The starting design is a nanobody directed at a DUF1971 domain-containing protein from Sphingomonadaceae. All structures and binding outcomes described here come from computation rather than experiment.

Target sequence: MTVPIAERGPPLPSGARAYRRIGPFGADAIPAGLLRRHDLKEGAWGLLSVLAGSIRFHWDDETGGARLLKTGDTMLIPPCVPHHLERQGSVTIEIAFCAP

Starting nanobody: QVQLVESGGGLVQAGGSLRLSCAASGSTSGINVRGWYRQAPGKQRELVAAIFTLDVTHYADSVKGRFTISRGNAKNTVYLQMNSLSVEDTAVYYCAAQPLSGYYASVAEESFNYWGQGTQVTVSS

Modelled complex:
């Protein structure tokens, strides 16, 4: 299932810069908070990158939807939109957090 | 509406280096994801490297540590620095771009909407 990125929250502002990067995480090292419903603060975006394997991304807002992300996929996560990750098997991910 | 033009290809001896450039022109707003693919004779086209928003990069295993993808200052040009070249790197190299939908991007070949005509890289022993 493909969820168009333009349908979730504001787009990334021009000039946005990463202020924190976390990972890489293997499947068993993914912080538990990412596996539960959560959102980013106002003004913060996350860029999830799958470096190896696969992981399922879920939107937990009213519209919902899920997407299997595979090696080489990225997902930009806008502020204030609830979401979570679901492990499927082996995976390595990184997340960059950015703001204007 | 977007045109991509590769340059910098040519003949190089094994162990040498080349820098490929990909210039984008036309309606380039919203083109944030750029990639390099290559196709050797008789083989399928394969990913070499991609650069996403925030300069997040992805590399094929066969080129990690040897090749570097980067953006130019004006962001309309993307480079591929290729070091420690070997004969297995001989191929036509294509640059590619996918429109930023804002939220999802992939290195899958079918995700790229714009392609250059290719530039030949030949590595001699």
């Amino acid at each position: 299932m493909t969820v168009p990125i333009a349908e979730r929250g504001p787009p990334l502002p021009s000039g946005a810069r990463a202020y924190r990067r976390i990972g890489p995480f293997g499947a068993d090292a993914i912080p538990a908070g990412l596996l539960r419903r959560h959102d980013l603060k106002e003004g913060a975006w996350g860029l999830l990158s799958v470096l190896a394997g696969s992981i399922r991304f879920h939107w937990d807002d009213e519209t919902g939807g899920a997407r299997l992300l595979k090696t080489g996929d990225t997902m930009l996560i806008p502020p204030c939109v609830p979401h979570h990750l679901e492990r499927q098997g082996s995976v390595t991910i990184e997340i960059a957090f950015c703001a204007p | 509406q977007v045109q991509l033009v590769e340059s910098g290809g040519g003949l190089v001896q094994a162990g040498g280096s080349l820098r490929l450039s990909c210039a984008a022109s036309g309606s380039t707003s919203g083109i944030n994801v750029r990639g390099w693919y290559r196709q050797a004779p008789g083989k399928q086209r394969e990913l070499v490297a991609a650069i996403f928003t925030l300069d997040v990069t992805h590399y094929a295993d066969s080129v990690k540590g040897r090749f570097t993808i980067s953006r130019g200052n004006a962001k309309n040009t993307v480079y591929l620095q290729m070091n420690s070249l070997s004969v297995e790197d001989t191929a036509v190299y294509y640059c590619a771009a996918q429109p930023l939908s804002g939220y999802y991007a992939s290195v899958a070949e079918e995700s790229f909407n714009y392609w250059g005509q290719g530039t030949q890289v030949t590595v001699s022993s």

Residues are numbered sequentially along each chain, not by an antibody scheme. The nanobody's CDR3 runs alongside a target strand, with Y103, A105 and V107 making backbone-to-backbone hydrogen bonds to target L76, T74 and G72, respectively. Binder Y104 and S106 hydrogen-bond to target D73, while the Y103 side chain reaches the target's N-terminal loop. From CDR2, F52 rests on target T74, L54 and V56 on target L47, and H58 on target G72.

Each mutant is built on and compared with the reference, the best design so far.

## N32F

The N32F mutant is predicted to bind the target less avidly than the starting design. N32, in CDR1, has no lasting contact with the target, and with phenylalanine there the complex cannot be modelled reliably. The contacts do not explain the loss.

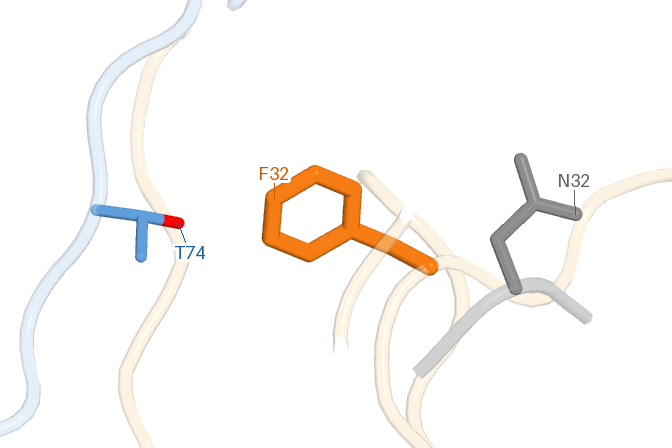
N32F overlaid on the reference pose near target T74, with the old side chain gray, the new one orange and the target's residues blue. These views use one predicted model apiece and draw its polar contacts as dashes; only those that persist from model to model count as bonds in the text.

## Y103F

If we introduce Y103F, the prediction is looser binding. In CDR3, the tyrosine lies against target A6, R8, L76 and P78 and hydrogen-bonds to the backbone of target R8, G9 and P10. Phenylalanine lacks only the hydroxyl, yet the mutant's placement becomes uncertain, suggesting that a polar link to this loop matters.

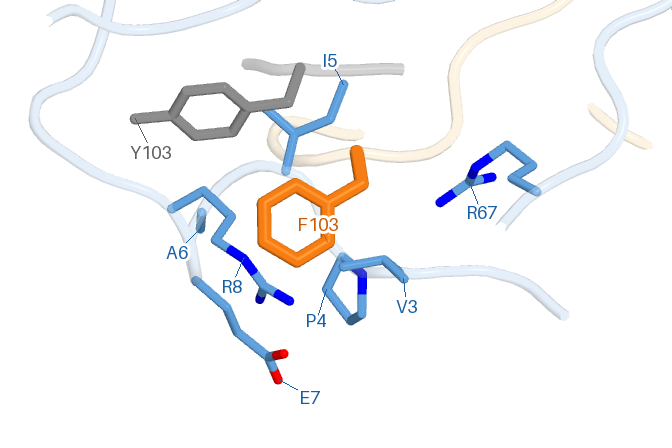
Y103F overlaid on the reference pose, with target residues V3 through R8 and R67.

## H58F

With H58F, the binder is predicted to grip the target far more tightly. Histidine at this CDR2 position touches only target G72, whereas phenylalanine also reaches L51 and T74. A nonpolar ring probably suits the leucine and the threonine methyl group better than a polar imidazole does. This mutant becomes the reference.

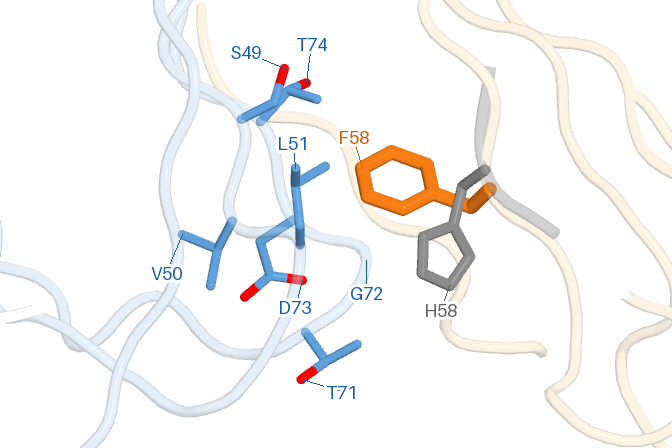
H58F beside target L51, G72 and T74.

## V107Q

Once V107Q is made, binding is expected to fall sharply relative to the reference. The valine both sits against target G72 and pairs with its backbone; with glutamine, no dependable binding arrangement emerges. Valine favors an extended backbone, so it may steady this end of the CDR3 pairing better than flexible glutamine can.

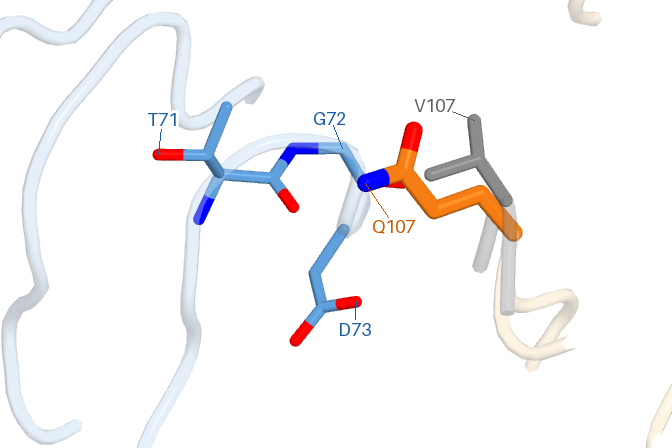
V107Q overlaid on the reference pose near target T71, G72 and D73.

## A108R

The A108R mutant is predicted to bind more avidly than the reference. Alanine at this CDR3 position makes no consistent contact, but arginine is long enough to form a salt bridge with target D73. That charge pairing, on an aspartate already engaged by binder Y104 and S106, plausibly explains the gain. A108R joins H58F in the reference.

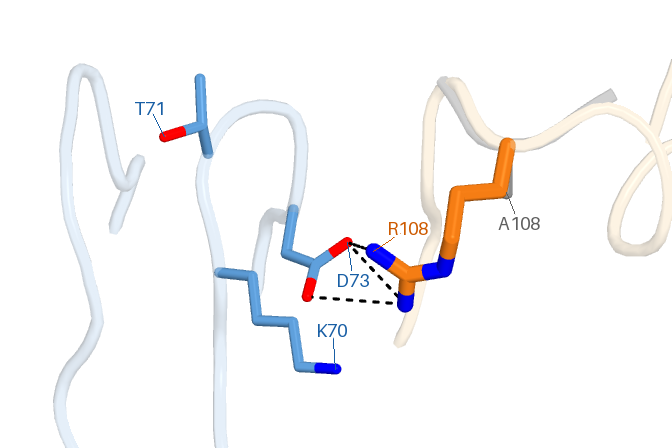
A108R with target K70, T71 and D73.

## Y104T

If we introduce Y104T, we can expect much looser binding. The tyrosine spreads across target R67, L69, D73 and M75 and hydrogen-bonds to D73. Threonine hydrogen-bonds to R67 but packs against M75 alone, and binder V56 loses touch with target L47. The short side chain probably leaves too much of this patch uncovered.

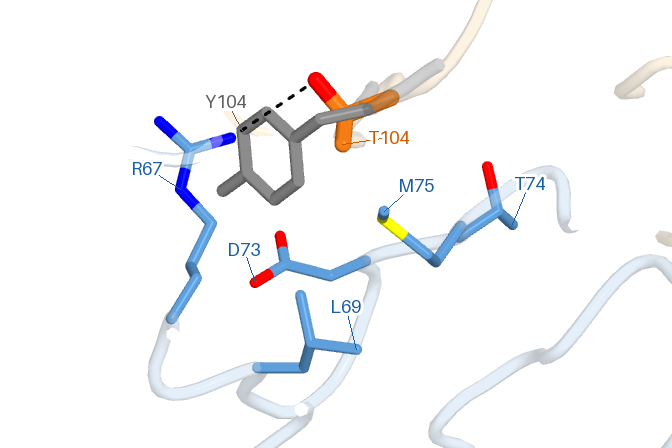
Y104T against target R67, L69, D73 and M75.

## Y103N

With Y103N, the modelled binder holds the target more tightly. In the current reference, Y103 touches target P11 and L76 and hydrogen-bonds to the P10 backbone. Asparagine keeps the main-chain pairing with L76, bonds through its side chain to the backbone of target R8 and L76, and nestles against R8, W59 and L76. In CDR2, T53 gains contact with target L12, and L54 with target L12 and R17.

Read alongside Y103F, this suggests that hydrogen bonding matters more here than an aromatic ring. Y103N is carried forward with H58F and A108R.

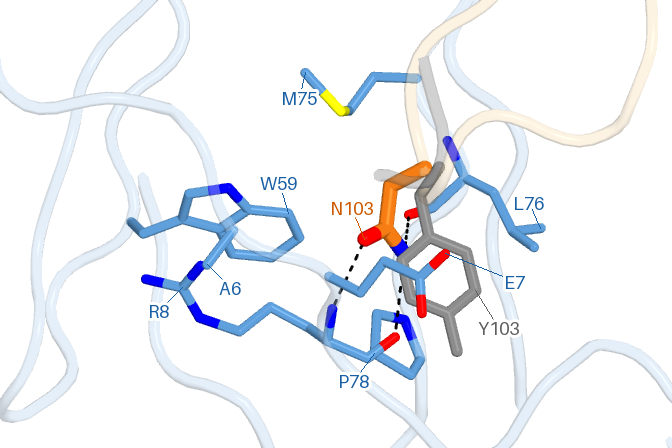
Y103N among target R8, W59, L76 and their neighbors.

## A105I

Once A105I is in place, binding is expected to drop far below that of the reference. The backbone hydrogen bond to target T74 survives, but binder T53 loses target L12 and L47, and binder L54 also loses L12. Isoleucine adds no contact of its own, and its branched bulk may disturb how CDR2 sits.

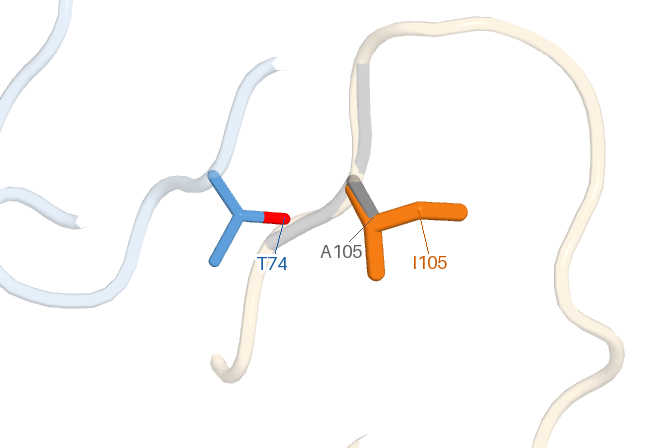
A105I next to target T74.

## F52N

The F52N mutant is predicted to bind less avidly than the reference. Phenylalanine leans on target T74, while asparagine gives up that contact and only grazes target L47. Its CDR2 neighbors T53 and V56 also come away from L47, so the ring may support the surrounding loop as well as cover the threonine.

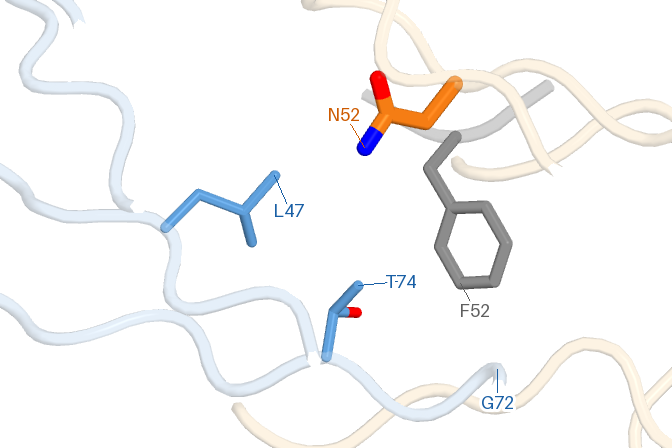
F52N with target L47, G72 and T74.

## F58W

If we introduce F58W, the computed result is much looser binding. In this reference, F58 lies against target L51 and G72. Tryptophan keeps G72 but trades L51 for T71. The larger indole may be unable to settle where the phenyl ring does, forfeiting the hydrophobic contact with the leucine.

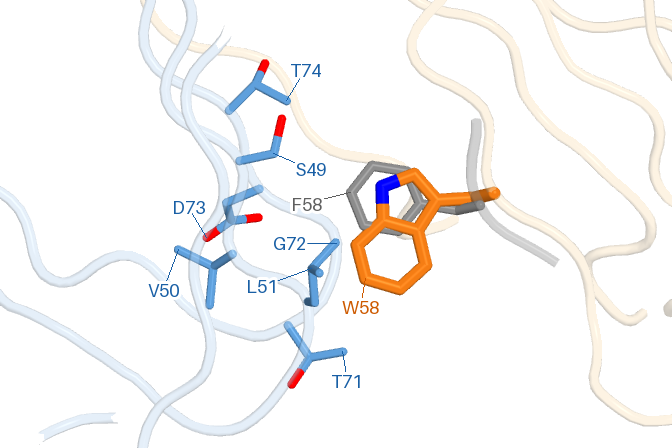
F58W near target L51, T71 and G72.

## G102N

With G102N, the binder is predicted to bind about as tightly as before. Glycine at this CDR3 position just brushes target E7, whereas asparagine packs against it and adds a hydrogen bond. Meanwhile, CDR2 loses its contacts with target L12 and R17. The gains and losses may cancel, and the change is not kept.

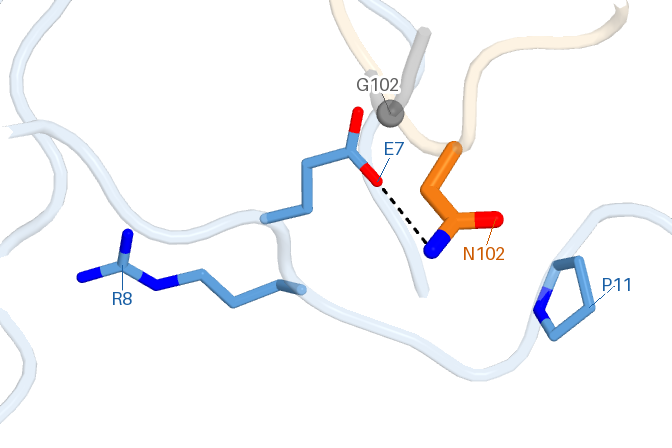
G102N beside target E7, R8 and P11.

## F58S

Once F58S is made, binding is expected to decrease relative to the reference. The ring's contacts with target L51 and G72 disappear, and serine establishes nothing stable in their place. It is presumably too short and polar to cover this surface.

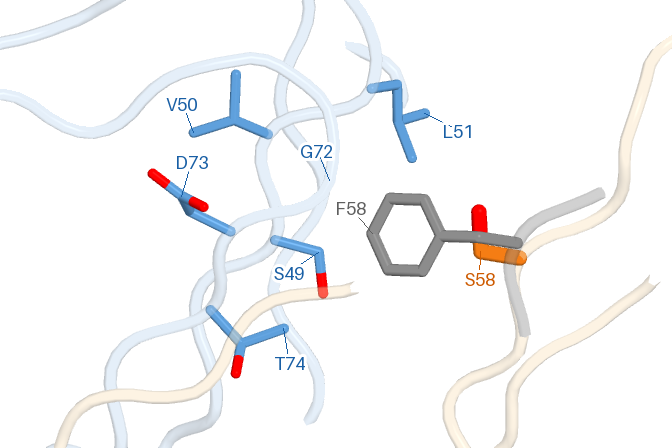
F58S with target L51, G72 and their neighbors.

## S101D

The S101D mutant is predicted to bind about as well as the reference. Serine here in CDR3 has no regular partner, while aspartate forms a salt bridge with target R67. Pairing charges costs them some of their contact with water, which may offset the attraction in this case. The reference keeps its serine.

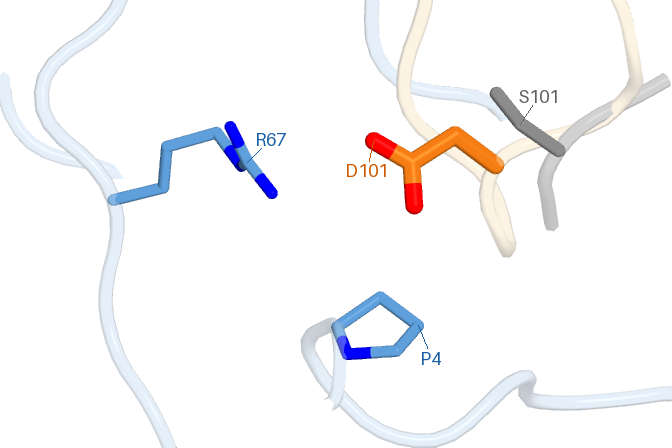
S101D near target P4 and R67.

## A105T

If we introduce A105T, we should expect looser binding. Threonine preserves the backbone bond to target T74, but binder T53 no longer packs against target L47, nor binder N103 against target L76. Threonine and isoleucine both branch at the beta carbon, and together they suggest that this position has little room beyond a methyl group.

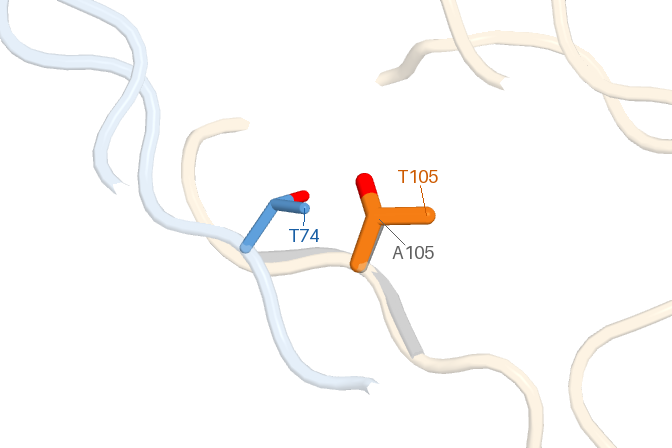
A105T beside target T74.

## F52Y

With F52Y, the binder is predicted to bind far less tightly. Tyrosine stays on target T74 and adds a hydrogen bond to the G72 backbone, but the nanobody shifts position. Binder T53 and V56 lose target L47, and binder L54 loses target R17. Accommodating the hydroxyl seems to cost more in packing than the new bond returns.

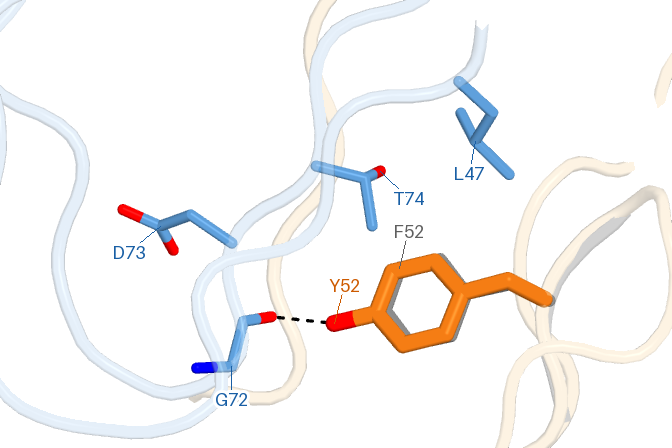
F52Y among target L47, G72, D73 and T74.

## F58Q

Once F58Q is introduced, binding is expected to weaken relative to the reference. Glutamine touches target G72 and hydrogen-bonds to its backbone, but lacks the ring's contact with target L51. Binder L54 also exchanges target L47 for A96. Histidine, tryptophan, serine and glutamine all miss L51, which points to that contact as phenylalanine's likely advantage.

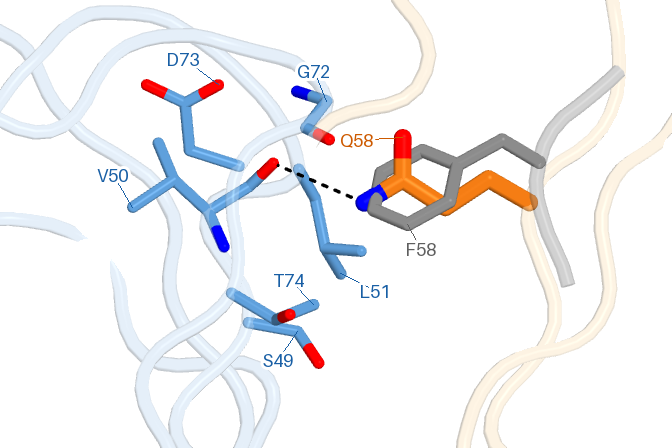
F58Q near target L51, G72 and T74.

## S106L

The S106L mutant is predicted to bind far less avidly than the reference. Serine hydrogen-bonds to target D73 from within the paired stretch of CDR3; with leucine, the nanobody cannot be placed with confidence. Leucine's side chain cannot make that bond, and it probably crowds a charged site with nonpolar bulk.

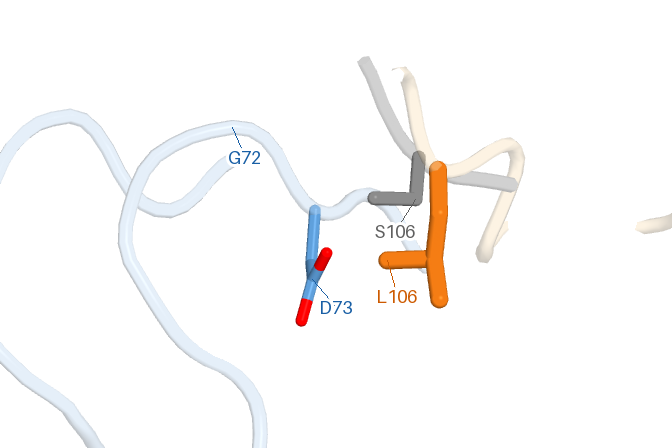
S106L overlaid on the reference pose beside target G72 and D73.

## F52H

If we introduce F52H, the prediction is weaker binding. Histidine keeps the contact with target T74, adds a hydrogen bond to it and touches target L47, although binder T53 loses L47. As with asparagine and tyrosine, added polarity here coincides with lost packing nearby, suggesting that a plain nonpolar ring seats CDR2 best.

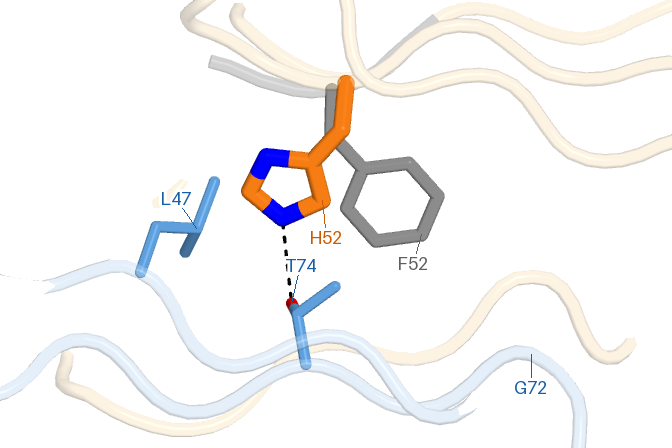
F52H with target L47, G72 and T74.

## Y104M

With Y104M, the modelled binder holds on about as tightly as the reference. Methionine gives up tyrosine's contact and hydrogen bond with target D73 but still covers R67, L69 and M75. Elsewhere, binder L54 swaps target L47 for A96, and binder F58 gains target V50. Set against Y104T, this implies that reach and nonpolar coverage matter more here than the hydrogen bond. The reference retains tyrosine.

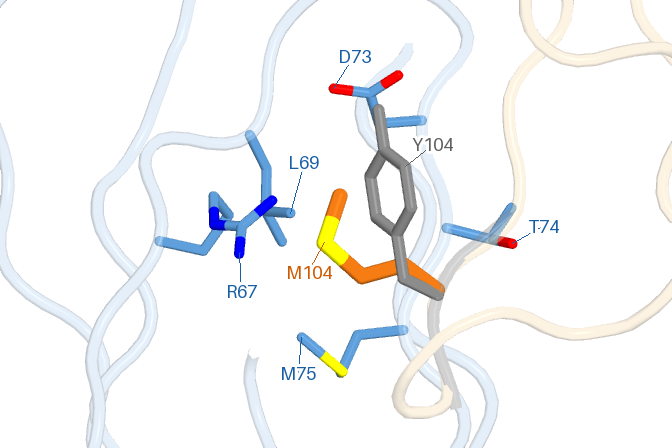
Y104M against target R67, L69, D73 and M75.

## What this target wants

The best design of the series carries H58F/Y103N/A108R. Its interface is modelled with confidence, and it is predicted to bind far more tightly than the starting nanobody.

Final sequence: QVQLVESGGGLVQAGGSLRLSCAASGSTSGINVRGWYRQAPGKQRELVAAIFTLDVTFYADSVKGRFTISRGNAKNTVYLQMNSLSVEDTAVYYCAAQPLSGNYASVREESFNYWGQGTQVTVSS

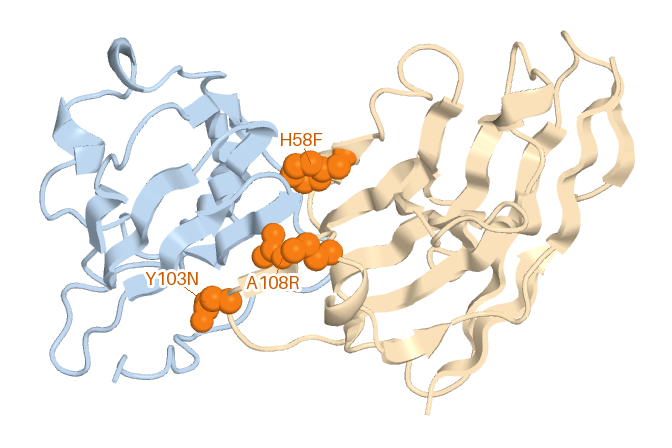
The final complex, with the target pale blue, the binder pale orange and the side chains of H58F/Y103N/A108R as orange spheres.

The predictions favor a CDR3 whose backbone pairs with target G72, T74 and L76. Along it, they prefer asparagine at binder position 103 to hydrogen-bond with the target's backbone, a long and largely nonpolar tyrosine or methionine at 104, a small alanine at 105 and valine at 107. Target D73 is best served by a compact hydrogen-bonding serine at binder position 106 and a positively charged arginine at 108.

In CDR2, they favor phenylalanine at both 52 and 58, the first on target T74 and the second on target L51 and G72. Binder T53, L54 and V56 complete the interface around target L12 and L47, though their own preferences are untested.

The changes to avoid, by these predictions, are polar or larger replacements for either phenylalanine, branched bulk at 105, a short side chain at 104, loss of side-chain hydrogen bonding at 103 or 106, glutamine at 107 and phenylalanine at 32. Extra polar contacts from 101 or 102 bring no clear predicted gain, so any new bond should be weighed against its possible cost in hydration and nearby packing.